A leucine at the end of a helix sits in the middle of this site, with histidines earlier on the same helix and a glycine-rich turn just beyond it. The target is a BadM/Rrf2 family transcriptional regulator from Sinorhizobium, and the binder is a 118-residue nanobody. Nothing here has been measured: every structure and every outcome is a computed prediction.

Target sequence: MSDTRLARMLHVLVHMHLLGGGETSETIAKMLNTNPVVVRRTMAALKEKGIVRSAGGRSGGWRIAKGADEITVEQVHDALQTGSAFSIALSRDHITCPVEGAVNTFLDQAMADAERALRTRFAGTTIQDLANAFV

Starting nanobody: EVQLVESGGGLVQPGGSLRLSCAASDYDVSKYNNGWYRQAPGKGREFVAAIIIGGSTNYADSVKGRFTISRDNSKNTVYLQMNSLRAEDTAVYYCAALELGPGDKMYWGQGTQVTVSS

Computed backbone of the complex, before any changes:
């Protein structure tokens, strides 16, 4: 998967935590190899979920809004709305076909099982846990 | 390799002041995030203050208004001015530098003792 937003945002949140909780949109844009407009949109998604808050005036800063031990990887993943990690397209050629229905049911269940395993791993890891590798 | 050497610690009475210095070698302080952390006996290492690459600063709530972090690029040195010291400020103070990018590292000095006697 080429979408690196989760990994990069986890990286940013760990940096913010280690440095007292704040960063500017410009600094974050450099970390994300992007521009401040994209940063503001991404950080707004985290703000909506209570992970970060706006700080400062015209320069536009961001701060972690709750304890690093209260922010799970799952919460960050869900806030970014990156979708399922496992996506196998289902066929809809013949909606009443029993064989197509059985194959689609199996694929749906397999993908759901994999997603649950991933979410469990993400829910078990916090920003504090990730930051502890540096202390 | 990055090396950080703290100095300026010592014994001081409550209400007193100290200035800690962190002399850096093998890196340019202006190109890293720099911070001060402290560890009291029996406690974990806690954040005190940081100065970010762009010049903005962050402080722990417990030290806001009393401590000031600053940087002198010509001396490649980061400072912590500590005023109105209290007994609870007693700790070993560590200077740190955080490298940005893949494989980020946090570099630590050896620490300097600050003791505020009541």

Numbering runs sequentially along each chain and follows no antibody scheme. The central leucine is target Leu19, initially surrounded by binder Asn33, Phe47, Ala50, Ile52 and Leu98. Binder Asn58 hydrogen-bonds to its backbone and to target Arg63, while framework residues Tyr37 and Trp108 bond to the backbones of target Leu18 and Phe134, respectively.

Each step mutates the binding loops (CDR1, CDR2 or CDR3) of the baseline, meaning the best binder so far.

## Step 1: Positions 33, 99 and 105

We mutate Asn33 to Met in CDR1, with Glu99 to Tyr and Lys105 to Met in CDR3. Asn33 rests against target Leu19, Glu99 grazes target His15, and Lys105 has no lasting contact.

Carrying these mutations, the modelled complex appears less stable than the baseline. No reliable pose emerges, so we cannot assign the loss to any one change.

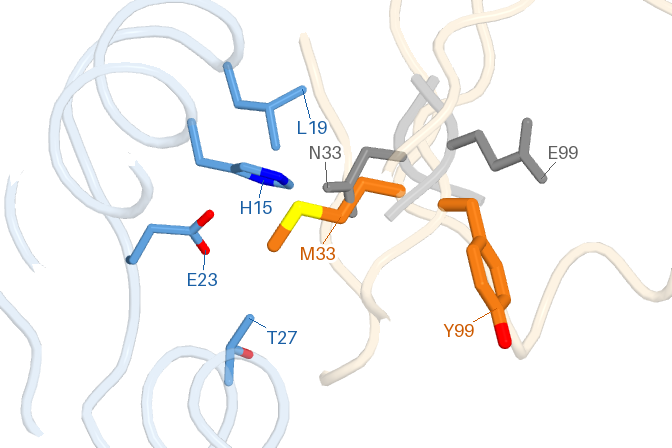
Asn33 to Met and Glu99 to Tyr, with old side chains gray, new ones orange, and target His15, Leu19, Glu23 and Thr27 blue. Each close-up shows one of several predicted models, with close polar atoms joined by dashes; only those that persist from model to model count as bonds in the text.

## Step 2: Position 98

The mutation is Leu98 to Tyr, where CDR3 lies against target His15 and Leu19.

This variant is predicted to reduce binding relative to the baseline. Its placement is uncertain, but a rigid aromatic ring plausibly needs more room than the leucine occupies.

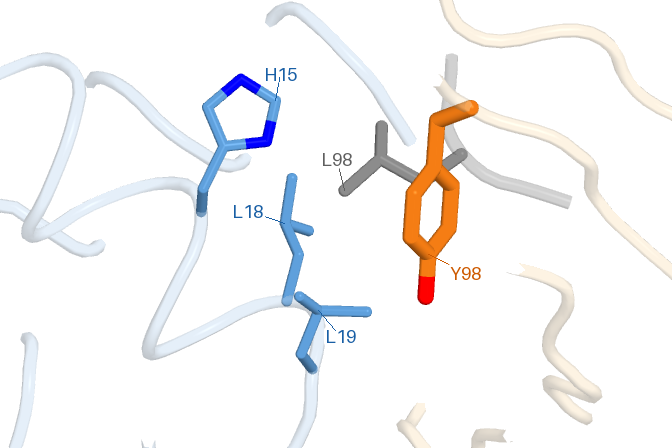
Leu98 to Tyr beside target His15, Leu18 and Leu19.

## Step 3: Positions 52 and 100

Ile52 to Val in CDR2 accompanies Leu100 to Tyr in CDR3. Ile52 contacts target Leu19, while Leu100 only brushes target Met31.

Compared with the baseline, this binder shows essentially no change in predicted affinity. Tyr100 meets target His15, Leu19, Thr27 and Met31 and hydrogen-bonds to Glu23, while Val52 just reaches target Leu19 and Glu23. The added contacts bring no clear advantage, and neither mutation is kept.

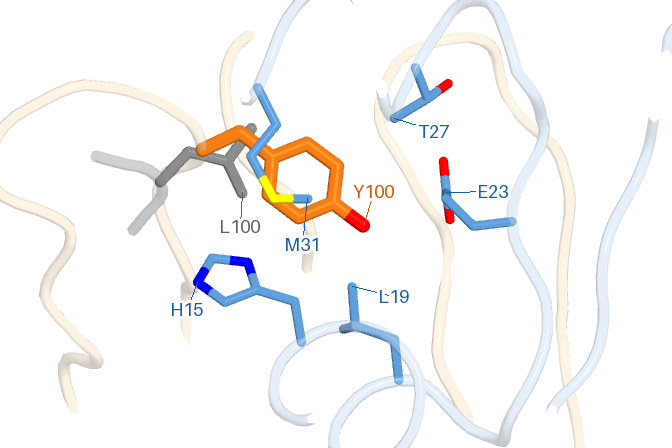
Leu100 to Tyr among target His15, Leu19, Glu23, Thr27 and Met31.

## Step 4: Position 52

Now Ile52 to Val comes alone, trimming a carbon from a side chain that touches target Leu19.

Computed binding is on par with the baseline, which stays. Valine only skims target Leu19 and Glu23, suggesting that the isoleucine's closer packing is dispensable.

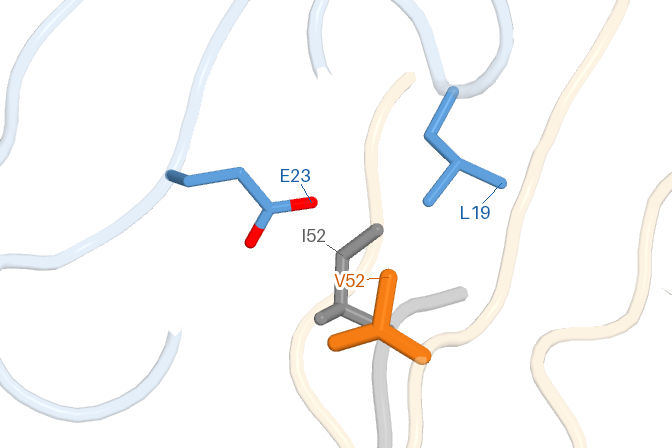
Ile52 to Val near target Leu19 and Glu23.

## Step 5: Positions 101 and 104

In CDR3 we mutate Gly101 to Thr and Asp104 to Phe. Gly101 grazes target His11, and Asp104 both packs against and hydrogen-bonds to target His11 and His15.

Affinity is estimated to be close to that of the unchanged baseline. Phe104 lies against target His11, His15, Leu18 and Phe134, while Thr101 brushes target His11 and Met31. Nonpolar packing may roughly repay the lost hydrogen bonds.

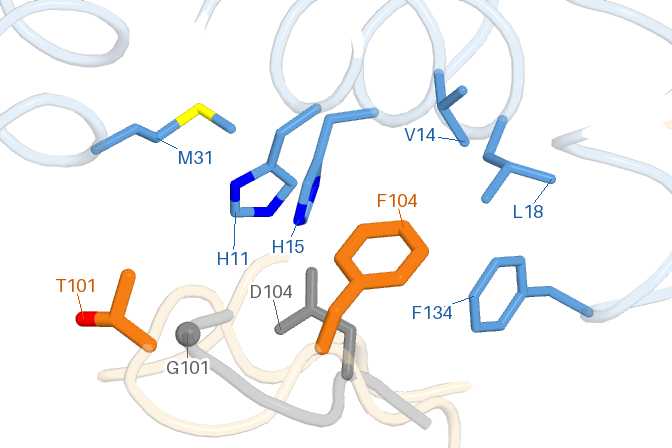
Asp104 to Phe and Gly101 to Thr with target His11, His15, Leu18, Met31 and Phe134.

## Step 6: Positions 52, 56 and 100

Ile52 to Val and Leu100 to Tyr return, joined by Ser56 to Leu in CDR2. Ile52 touches target Leu19, Leu100 skims target Met31, and Ser56 has no consistent partner.

Predicted association is on par with the baseline, so nothing carries forward. Leu56 covers target Gly22, Glu23 and Thr24, Val52 meets target Leu19, and Tyr100 rests on target Lys30 and Met31. Binder Trp108 loses its hydrogen bond, perhaps offsetting these additions.

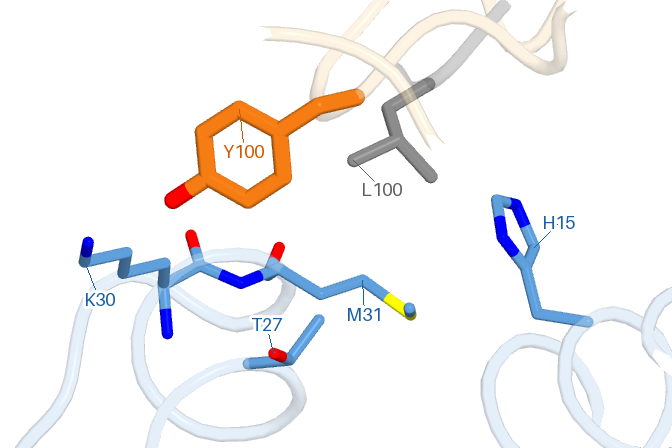
Leu100 to Tyr with target His15, Thr27, Lys30 and Met31.

## Step 7: Positions 98, 100 and 104

We combine Leu98 to Tyr, Leu100 to Asp and Asp104 to Trp. Leu98 contacts target His15 and Leu19, Leu100 grazes target Met31, and Asp104 bonds to target His11 and His15.

With these mutations, the modelled complex appears far less stable than the baseline and has no dependable pose. Tyr98 is already unfavorable alone, and the other changes may compound it.

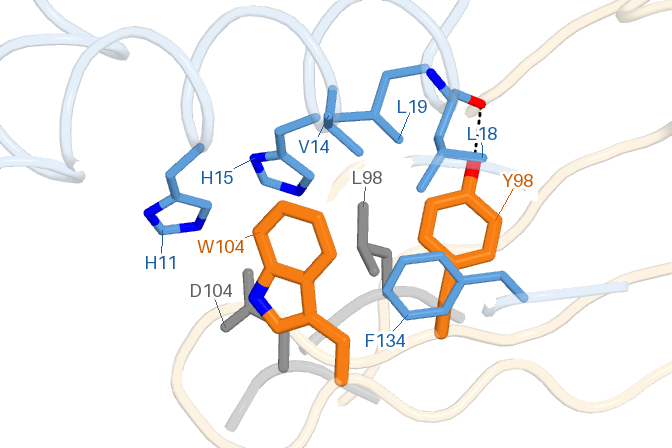
Asp104 to Trp and Leu98 to Tyr near target His11, His15, Leu18, Leu19 and Phe134.

## Step 8: Positions 33, 53 and 56

Asn33 to Gly comes with Ile53 to Leu and Ser56 to Leu. Asn33 lies against target Leu19, whereas neither CDR2 residue holds a steady contact.

The variant is predicted to improve binding and becomes the baseline. Gly33 scarcely reaches target Leu19, Leu53 brushes target Thr27 and Lys30, and Leu56 and Ile52 meet target Glu23. Binder Tyr37 also picks up target Val135. Removing the side chain at 33 may let neighboring residues settle closer, although no mutation is isolated here.

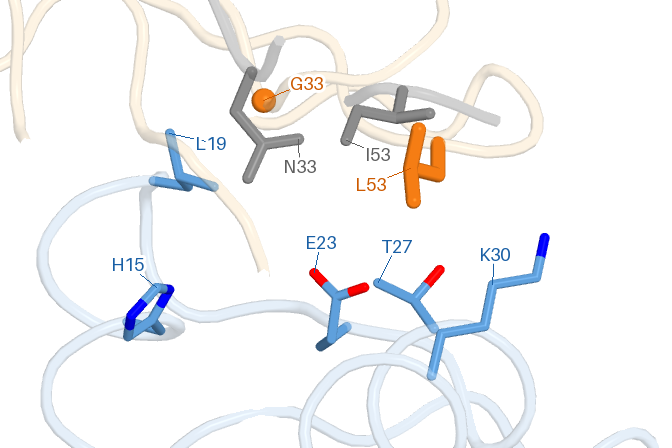
Asn33 to Gly and Ile53 to Leu with target Leu19, Glu23, Thr27 and Lys30.

## Step 9: Positions 52 and 104

We pair Ile52 to Val with Asp104 to Thr. Ile52 now contacts target Leu19 and Glu23, and Asp104 still bonds to target His11 and His15.

In comparison to the baseline, this binder shows a gain in predicted affinity, and both mutations stay. Val52 keeps the same partners, while Thr104 meets target Phe134. Binder Leu53 and Leu100 gain packing against target Lys30 and Thr27, respectively, Leu56 shifts to target Gly22, and Met106 loosens from target Leu18 and Phe134. Valine's neutrality in step 4 points toward threonine as the cause, but that test uses a different background.

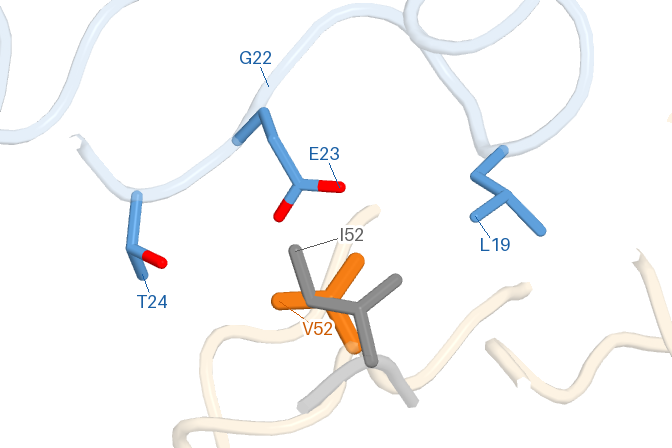
Ile52 to Val beside target Leu19, Gly22, Glu23 and Thr24.

## Step 10: Position 98

Leu98 to Trp replaces a side chain nestled among target His15, Leu18 and Leu19.

Binding after this mutation is expected to be far worse than the baseline's. As with tyrosine, the binder cannot be placed confidently, which suggests that this space excludes large rings.

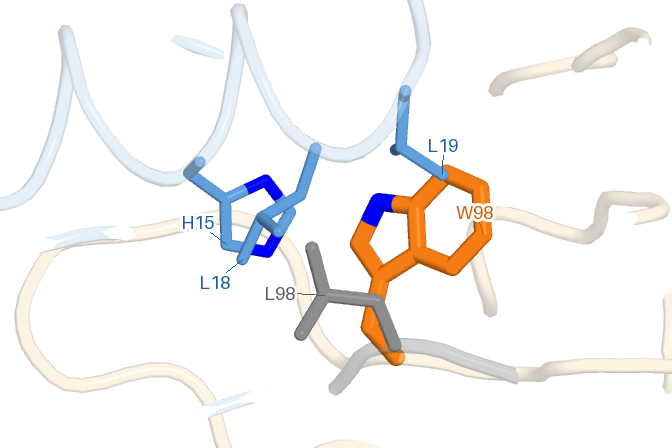
Leu98 to Trp, overlaid on the baseline pose, with target His15, Leu18 and Leu19.

## Step 11: Positions 56, 58 and 104

The mutations are Leu56 to Tyr, Asn58 to Tyr and Thr104 to Leu. Leu56 touches target Gly22, and Thr104 touches target Phe134. Asn58, in CDR2, hydrogen-bonds to target Arg63 and the backbone of Leu19 and Gly22.

Affinity is estimated to be far lower than the baseline's, with no trustworthy pose. Losing the compact amide that fits the target's turn is a plausible cause, though the other mutations may contribute.

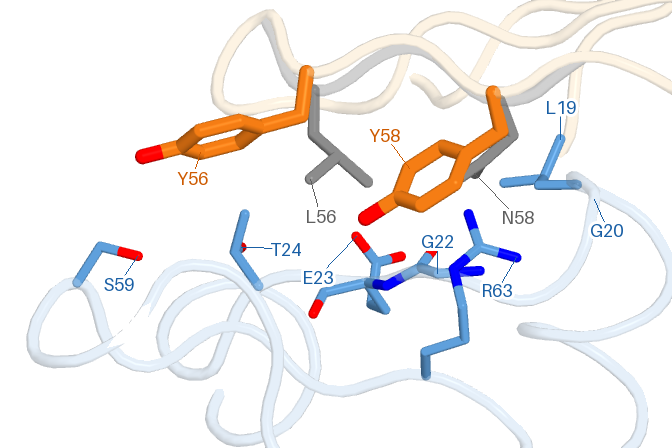
Asn58 to Tyr and Leu56 to Tyr, overlaid on the baseline pose, near target Leu19, Gly20, Gly22 and Arg63.

## Step 12: Position 100

Leu100 to Tyr now comes alone. In this baseline, the leucine contacts target His15, Thr27 and Met31.

Predicted association is favored over the baseline, and the tyrosine is kept. It preserves those contacts and adds a hydrogen bond to target Glu23. The binder's Gly101 backbone bonds to target His11, and Leu53 moves from target Lys30 to Thr27. A ring tipped with a hydroxyl seems to suit this partly polar patch. Since steps 3 and 6 show no gain, the benefit probably depends on the mutations adopted since.

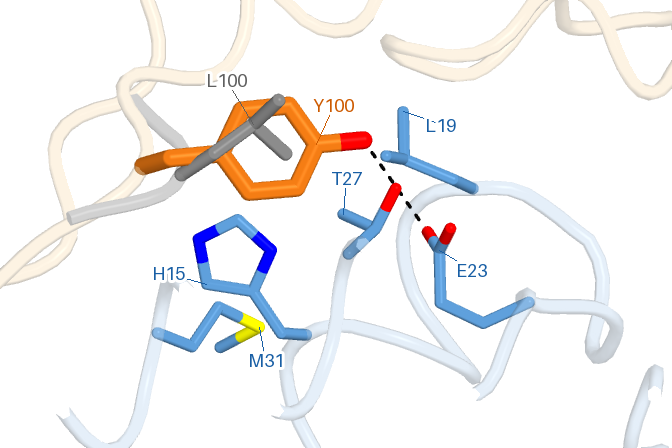
Leu100 to Tyr beside target His15, Glu23, Thr27 and Met31.

## Step 13: Positions 100 and 106

In CDR3, Tyr100 to Leu accompanies Met106 to Arg. Tyr100 engages target His15, Glu23, Thr27 and Met31, while Met106 lightly touches target Leu18 and Phe134.

Carrying both, the modelled complex appears far less stable than the baseline and lacks a reliable pose. Leu100 alone would restore the step 9 design, so arginine is implicated, perhaps because it puts charge beside nonpolar residues.

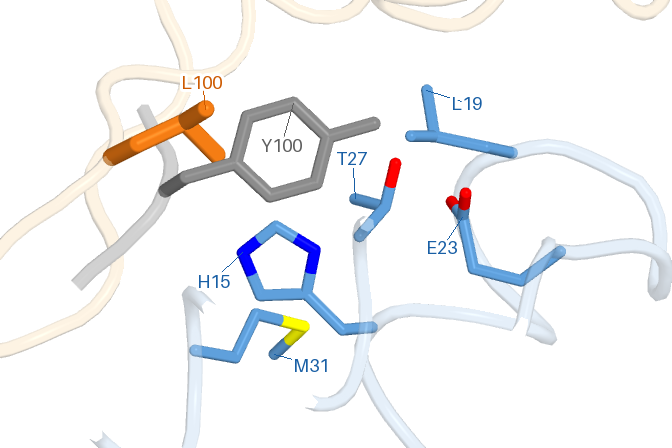
Tyr100 to Leu, overlaid on the baseline pose, with target His15, Glu23, Thr27 and Met31.

## Step 14: Positions 33 and 52

We mutate Gly33 to Tyr and Val52 to His. Gly33 grazes target Leu19, and Val52 rests against target Leu19 and Glu23.

The predicted effect is to reduce binding greatly relative to the baseline. Both new residues contact target Leu19 and hydrogen-bond to Glu23, and Tyr33 also reaches target His15 and Thr27. However, binder Tyr37, Leu53 and Leu56 lose packing, so the extra bulk may disturb the wider fit.

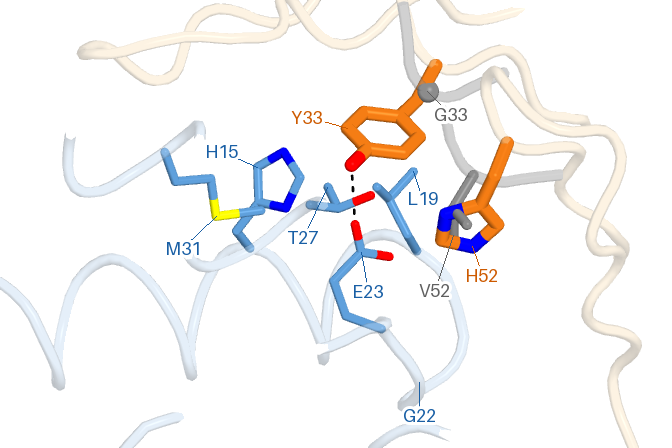
Gly33 to Tyr and Val52 to His near target His15, Leu19, Glu23 and Thr27.

## Step 15: Positions 53, 56 and 101

Leu53 to Phe, Leu56 to Arg and Gly101 to Leu come together. The original leucines contact target Thr27 and Gly22, respectively, and the Gly101 backbone bonds to target His11.

Against the baseline, this binder shows a loss of predicted affinity. Phe53 only skims target Thr27 and Lys30, Arg56 meets target Thr24, and Leu101 meets target Met31. Binder positions 101 and 104 lose their bonds to target His11, and Tyr100 leaves target His15, suggesting a displaced CDR3.

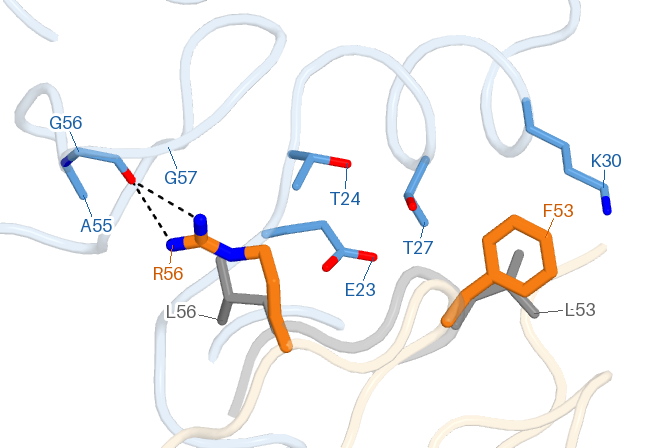
Leu56 to Arg and Leu53 to Phe with target Glu23, Thr24, Thr27 and Lys30.

## Step 16: Position 98

Leu98 to Asp changes the residue lying against target His15, Leu18 and Leu19.

Computed binding is far worse than the baseline's. Aspartate hydrogen-bonds to target His15 and still touches Leu19, but loses Leu18. Binder Glu99 loses its backbone bond to target His15, and Thr104 leaves target Phe134. Burying a carboxylate beside leucines probably costs more than the new bond returns.

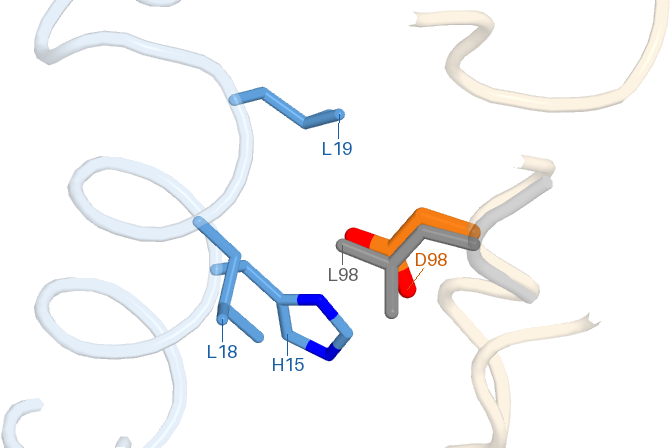
Leu98 to Asp among target His15, Leu18 and Leu19.

## Step 17: Positions 33 and 52

We pair Gly33 to Leu with Val52 to Thr. The glycine just reaches target Leu19, and the valine contacts target Leu19 and Glu23.

This variant's affinity is estimated to be far lower than the baseline's. Leu33 meets target Leu19, and Thr52 hydrogen-bonds to target Glu23. Meanwhile Tyr100 loses its bond to target Glu23 and its packing against His15, and binder Glu99 loses its backbone bond. Crowding at 33 or competition for the target's glutamate could be responsible.

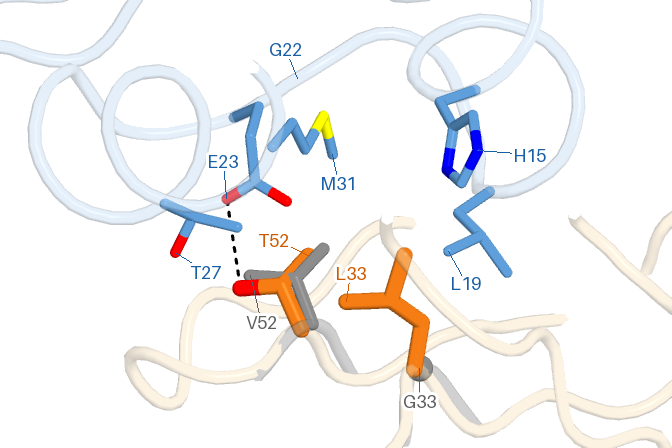
Val52 to Thr and Gly33 to Leu near target His15, Leu19, Glu23 and Thr27.

## What the target asks of a binder

The best design comes from step 12 and is predicted to bind far better than the start, with moderate confidence in its interface. It carries Asn33 to Gly, Ile52 to Val, Ile53 to Leu, Ser56 to Leu, Leu100 to Tyr and Asp104 to Thr.

Final nanobody: EVQLVESGGGLVQPGGSLRLSCAASDYDVSKYGNGWYRQAPGKGREFVAAIVLGGLTNYADSVKGRFTISRDNSKNTVYLQMNSLRAEDTAVYYCAALEYGPGTKMYWGQGTQVTVSS

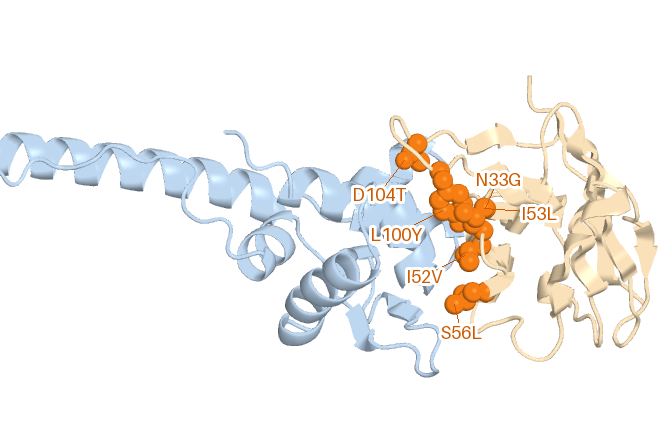
The whole final complex, with the target pale blue, the binder pale orange, and side chains that differ from the start as orange spheres.

The predictions favor a compact nonpolar cradle for target Leu19, built from binder Phe47, Ala50, Val52 and Leu98. The evidence is clearest at 98, where leucine outperforms tyrosine, tryptophan and aspartate. Glycine at 33 and leucines at 53 and 56 are favored as a group.

Around this core, the favored design uses hydrogen bonds. Binder Asn58 holds the target's turn and Arg63, and Tyr37 holds the backbone of target Leu18. Tyr100 covers target His15, Thr27 and Met31 while reaching Glu23. Thr104 and the CDR3 backbone engage the target's histidines.

The predictions argue against large rings or negative charge at binder position 98. Less directly, they discourage bulk at 33, polar residues at 52, arginine at 106 and replacing Asn58. They also caution against adding contacts at the expense of the existing fit, since several variants gain hydrogen bonds and still fare much worse.